The binder covers a mostly helical surface of an MbcA/ParS/Xre antitoxin family protein from Oligoflexus, where nonpolar side chains lie among arginines and beside a loop near the N-terminus.

Target sequence: MPNITAPSINQKERDRILTQAVLKAAGILALSQNDLSQIIGESEATMSRTFQGARTIRERSKEGELAVMLIRAFRSLDAIVGGKEQAIRHWFHTSNRHMGEMVPAELVKSVEGLSHVCAYLDAMRGKI

Starting binder, 64 residues: NDIEELKELIIELGIFYFAPYPNEEDKKFFNSLLRRAKELVKKLGLSPEDPLSIIVKAFEKLYV

This is the structural model for those sequences.
């Protein structure tokens, strides 16, 4: 019987793509290696190896779940501001009243704060 | 330079792959990136078994 399924990405390749995606998103958000390590719950040494390409973030892990959440926050913000990287950086590093006068870049360093930023940006993106 | 452009497109597509959104602007932008990535796969003559070809094919499944 003919098999019409297209090739699928194996888990190892998914981990590599996830890692590159979150590193790119973090770069646009102007998050340092130390910032990202705090966000996804890795040591600075482990994150350094990840930036060097010596390690991938595993999608099926707590680190991976947090990385996906950061990518979601980035994607929503990017859509809201139309891809303008300066606007992305400004919003993410500026306190605002919708975040309880807190800075989103600091909020995302806790699971609760990351979840809040992600939910807020998702809601803002979905408004007419 | 084509191979470097393809690798960068895959990273950008990966951001949508892990955080897909259903609005029409996201779909149009994703599809424009995907169209360019498919063009580069063809231009570079990559076999269907090439890791980059497999990745681009998987991205086609994410949106129509």
């Amino acid at each position: 019987m003919p098999n019409i399924t297209a090739p699928s990405i194996n888990q190892k390749e998914r981990d590599r793509i996830l890692t590159q995606a979150v590193l790119k998103a973090a770069g646009i958000l102007a998050l340092s290696q130390n910032d990202l390590s705090q966000i996804i719950g890795e040591s600075e040494a482990t994150m350094s190896r990840t930036f060097q390409g010596a390690r991938t973030i595993r999608e099926r892990s707590k680190e991976g779940e947090l990385a996906v959440m950061l990518i979601r926050a980035f994607r929503s913000l990017d859509a809201i501001v139309g891809g303008k990287e300066q606007a992305i950086r400004h919003w993410f590093h500026t306190s605002n009243r919708h975040m309880g006068e807190m800075v989103p870049a600091e909020l995302v360093k806790s699971v609760e704060g990351l979840s809040h930023v992600c939910a807020y940006l998702d809601a803002m993106r979905g408004k007419i | 330079n084509d191979i470097e452009e393809l690798k960068e497109l895959i990273i950008e597509l990966g951001i949508f792959y892990f955080a897909p959104y259903p609005n029409e602007e996201d779909k149009k932008f994703f599809n424009s990136l995907l169209r360019r990535a498919k063009e580069l796969v063809k231009k570079l003559g990559l076999s269907p078994e090439d890791p980059l070809s497999i990745i681009v094919k998987a991205f086609e499944k994410l949106y129509v």

All structures, and all gains, losses and ties in binding, were computed rather than measured.

The binder's first helix initially lay against target I17 through K24 and reached R14 and R75. Its second helix supplied D26, paired with target R75 and R125, and its third covered target I9 and I17. Each trial mutated the parent sequence, meaning the best design up to that point.

Following E8K, Y17Q, A19L and Y21H, the binder was predicted to bind far less tightly. The variant could not be placed reliably on the target. E8 had formed a salt bridge with target K24 and Y17 a hydrogen bond with target R14, while A19 and Y21 lay by the target's arginines. A lysine facing K24 may have been repelled, but no mutation was isolated.

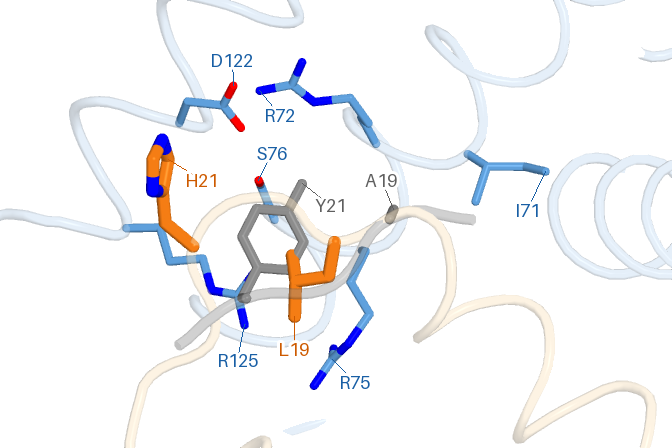
Y21H and A19L, overlaid on the earlier pose near target R72, R75 and R125, with old side chains gray, new ones orange and target residues blue. In every panel, a dashed line is a polar contact in that particular model; the text goes by what most predictions agree on, which may be fewer bonds.

F16W, Y17W, F59Y and K61V appeared in the models to impair binding severely. W16 still rested on target R75, and W17 spread over target I9, R14 and I17 but lost the hydrogen bond to R14. Y59 only grazed target I17, V61 made no lasting contact, and D26 lost its salt bridge to target R75. Larger aromatics apparently did not make up for the lost polar interactions.

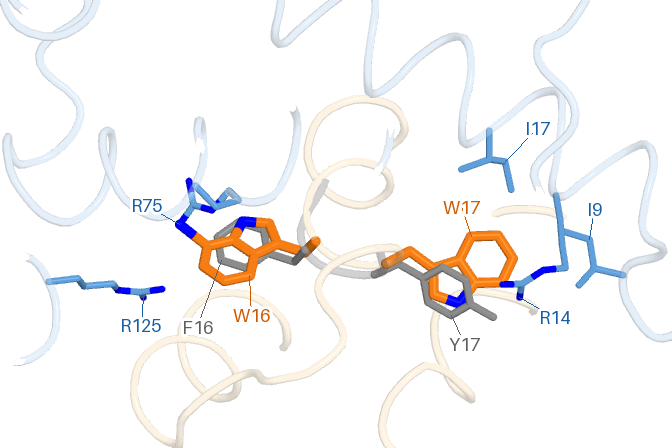
Y17W and F16W with target I9, R14, I17 and R75.

Against the parent sequence, F59I likely lost on predicted binding. The phenylalanine had packed against target I17, whereas isoleucine only brushed target I9, suggesting that the ring's reach mattered.

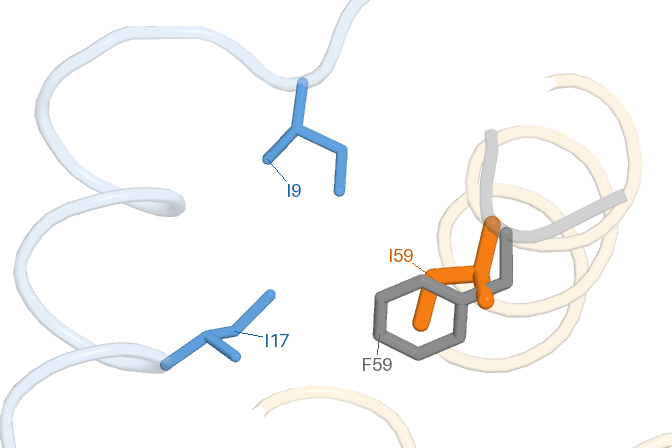
F59I with target I9 and I17.

Following Y21E, the binder was expected to bind more tightly. This loop tyrosine had just skimmed target R72 and R125, and the glutamate made no persistent contact. The contacts did not explain the gain, although a negative charge may suit the nearby arginines. Y21E entered the parent sequence.

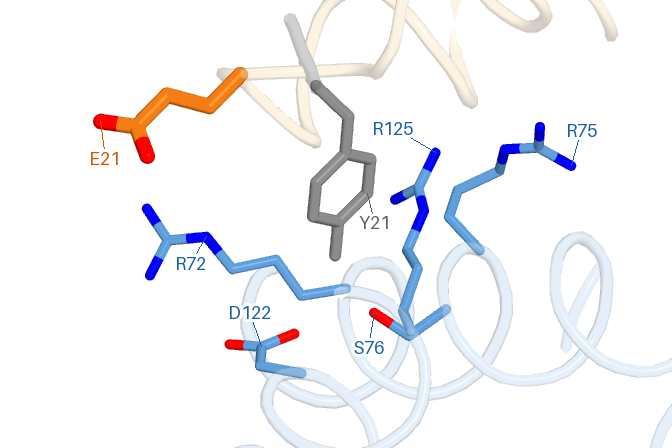
Y21E near target R72, R75 and R125.

F18Y appeared to have essentially no effect on modelled binding. In the first helix, F18 had contacted target R14, I17, L18 and E59. Tyrosine added hydrogen bonds to target E59 and the R14 backbone and reached V68 and I71, while binder I15 lost touch with target R75. The new bonds may only have repaid the cost of burying a hydroxyl. The mutation was not kept.

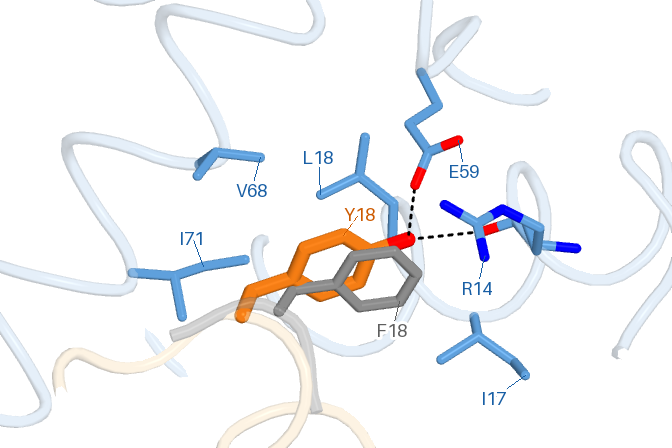
F18Y among target R14, I17, L18, E59, V68 and I71.

Against the parent sequence, D26E, I55R and F59V lost heavily on predicted binding. E26 preserved the salt bridges to target R75 and R125, and V59 still met target I17. R55 retained isoleucine's contacts with target E13 and I17 and paired with E13, but brought positive charge close to target R16. The binder also shifted, so the cause was uncertain.

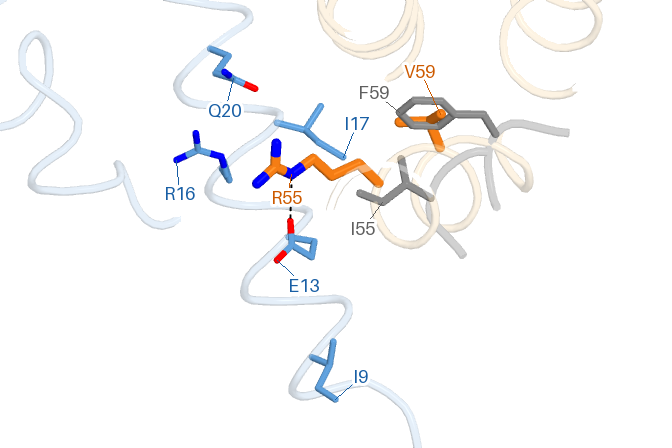
I55R and F59V with target I9, E13, R16 and I17.

Following I11L, N23S, D26G and K61R, predicted binding was far weaker. No dependable complex emerged. I11 had rested on target Q20 and K24, N23 had grazed target R125, and K61 had touched target A6. Glycine removed the carboxylate that paired with target R75 and R125 and may have loosened the second helix.

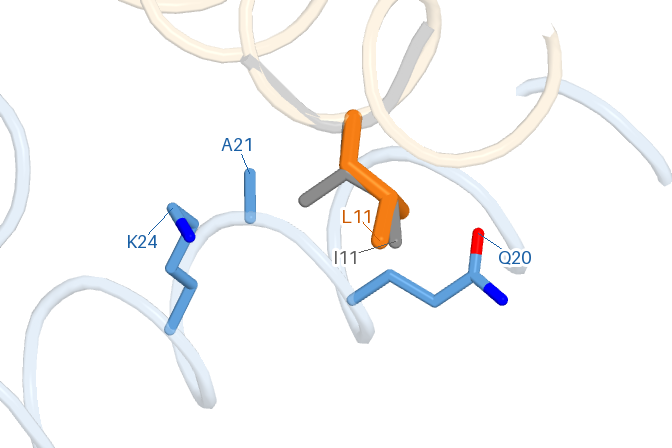
I11L, overlaid on the earlier pose beside target Q20, A21 and K24.

F16E, P22D and I55N appeared to impair computed binding greatly. E16 gained a salt bridge to target R75, where phenylalanine had simply packed, and position 22 remained out of steady contact. N55 gave up target I17 and scarcely reached E13, while binder A58 lost target I9. Reduced nonpolar packing plausibly outweighed the new charge pair.

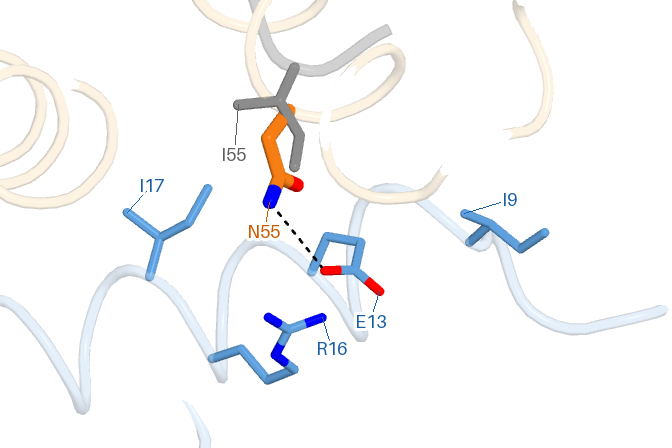
I55N with target I9, E13, R16 and I17.

Against the parent sequence, I11L alone lost by a wide predicted margin. Isoleucine had fitted against target Q20 and K24, but its isomer yielded no reliable placement. Side-chain shape probably mattered here, and this mutation could by itself have accounted for the earlier loss that included it.

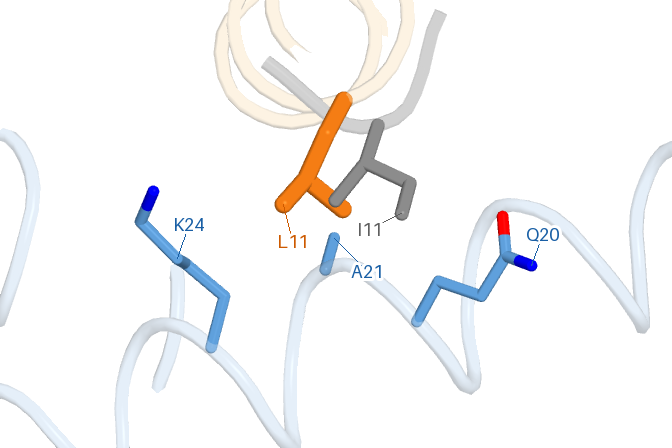
I11L beside target Q20, A21 and K24.

Following I10W, I11V and I55K, the binder was expected to bind less tightly. W10 made fuller contact with target I17, and V11 stayed on target Q20 and K24. However, K55 lost target I17 and barely met E13, and as the binder shifted, F59 also left I17. The tryptophan may have been a poor substitute for the third helix's packing.

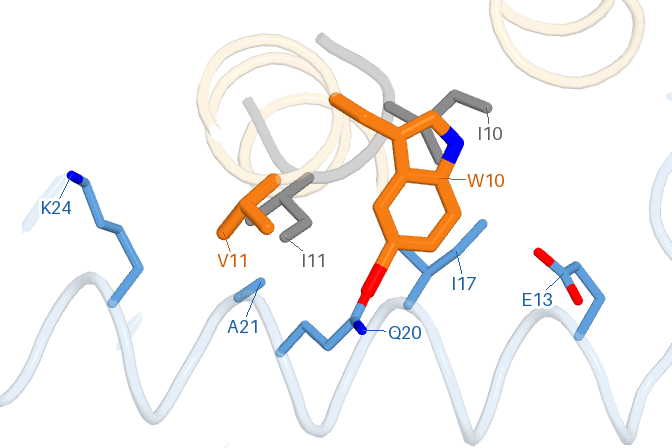
I11V and I10W with target I17, Q20 and K24.

I11T, P48A and A58N appeared to improve modelled binding. Threonine, branched at the beta carbon like isoleucine, kept the contacts with target Q20 and K24. Loop position 48 made no steady contact in either form. Where A58 had packed on target I9, asparagine also reached S8 and hydrogen-bonded to the P7 backbone, a plausible but unisolated source of the gain. All three were carried forward.

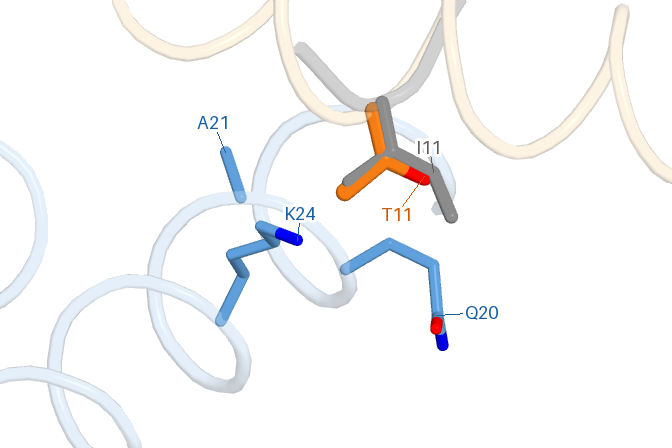
I11T beside target Q20, A21 and K24.

Against the parent sequence, I15L, A19G and P51K likely won on predicted binding. L15 kept target A21, I71 and F74 and exchanged R75 for K24. A19 had packed on target R72 with a backbone hydrogen bond to R75. Glycine instead bonded to R72, and neighboring P20 settled against both arginines, perhaps because the loop had more freedom. K51, in the third helix, came near the like charge of target R16, yet the set was adopted.

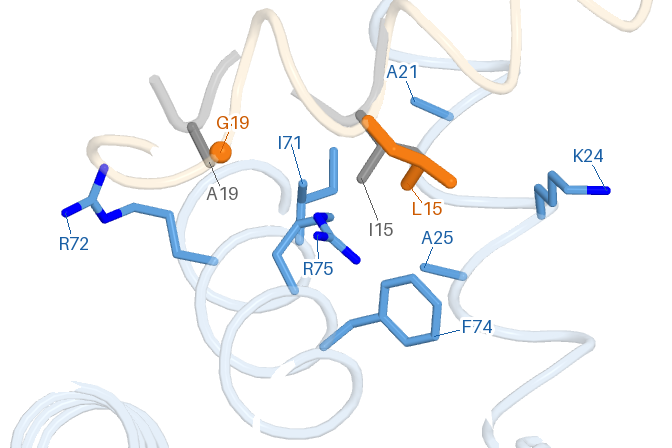
I15L and A19G with target A21, K24, I71, R72, F74 and R75.

Following F16Y, E21M, N58P and V64D, predicted binding fell sharply. Y16 stayed on target R75, and D64 made no lasting contact. M21 lost the backbone hydrogen bond that E21 by then made to target R125, and G19 lost its bond to target R72. P58 could not donate asparagine's hydrogen bond to target P7 and may have strained the third helix.

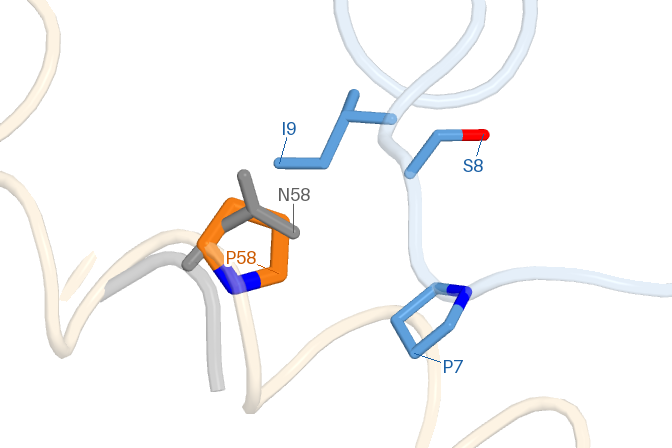
N58P beside target P7, S8 and I9.

K57A appeared to leave computed binding about unchanged. Lysine and alanine both only grazed target A6, consistent with a peripheral position on the third helix. The parent sequence kept K57.

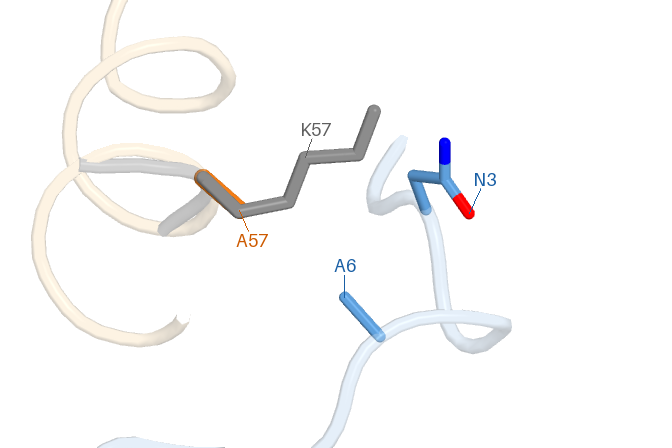
K57A near target N3 and A6.

Against the parent sequence, I10L, P20G and E21Q lost badly on predicted binding. L10, like isoleucine, only brushed target I17. Glycine gave up the proline's packing on target R72, R75 and R125, and the backbone hydrogen bonds from positions 19 and 21 disappeared. A more flexible, less acidic loop probably suited these arginines poorly.

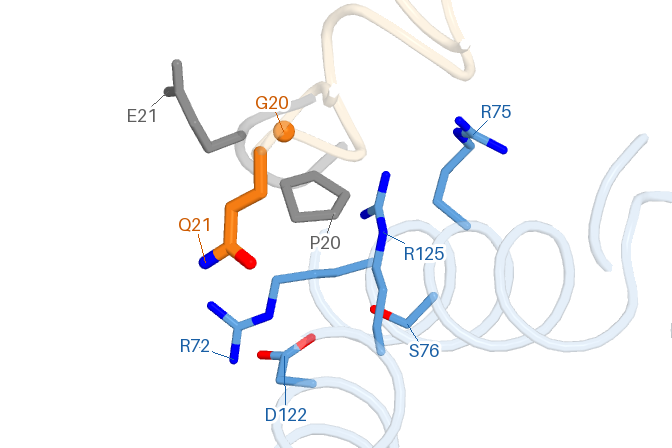
P20G and E21Q near target R72, R75 and R125.

Following E4D, F18Y, N23T and L52F, the binder was predicted to bind more tightly. Y18 again hydrogen-bonded to target E59 and the R14 backbone, and added V68 to its packing. Positions 4 and 52 made no steady contact, and T23, like asparagine, skimmed target A79 and R125. Binder I10 closed on target I17, while G19 lost its bond to target R72. Since F18Y alone had tied in an earlier background, the gain could not be assigned to it. All four were kept.

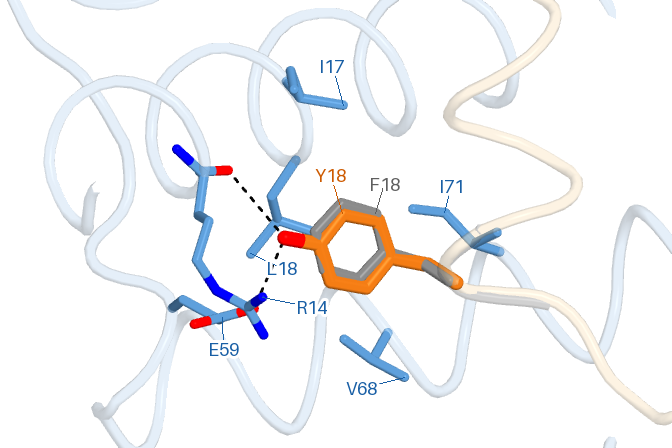
F18Y with target R14, I17, L18, E59, V68 and I71.

This variant was the best overall, with a confidently modelled interface and far better predicted binding than the start.

Final binder: NDIDELKELITELGLFYYGPEPTEEDKKFFNSLLRRAKELVKKLGLSAEDKFSIIVKNFEKLYV

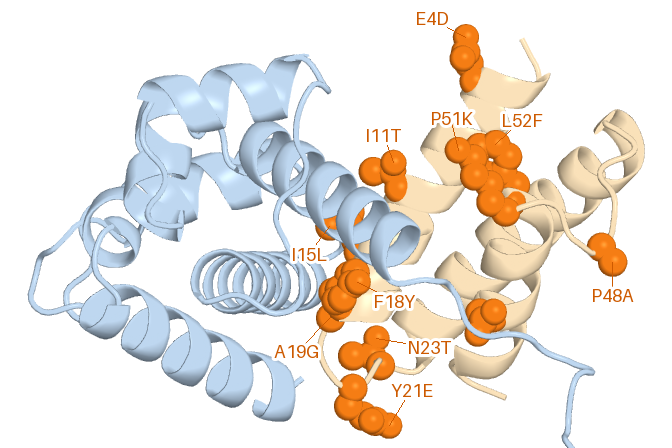
The final complex, with the target pale blue, the binder pale orange and side chains changed from the start as orange spheres.

The predictions favored a nonpolar center with polar contacts around it. Binder position 18 took phenylalanine or tyrosine against target I17, L18 and I71, with L15 against target A21 and F74, and I55 and F59 covering target I9 and I17. Position 11 suited isoleucine or threonine beside target Q20 and K24. Toward the target's arginines, the best design carried F16, a G19–P20–E21 loop and D26. E8 paired with target K24, Y17 hydrogen-bonded to target R14, and N58 to the target P7 backbone.

The clearest mutations to avoid were I11L and F59I, each predicted to weaken binding alone. The predictions also disfavored polar or charged residues at binder position 55, replacement of Y17 or P20, and removal of the acids at 8, 21 and 26, although that evidence came only from combined mutations.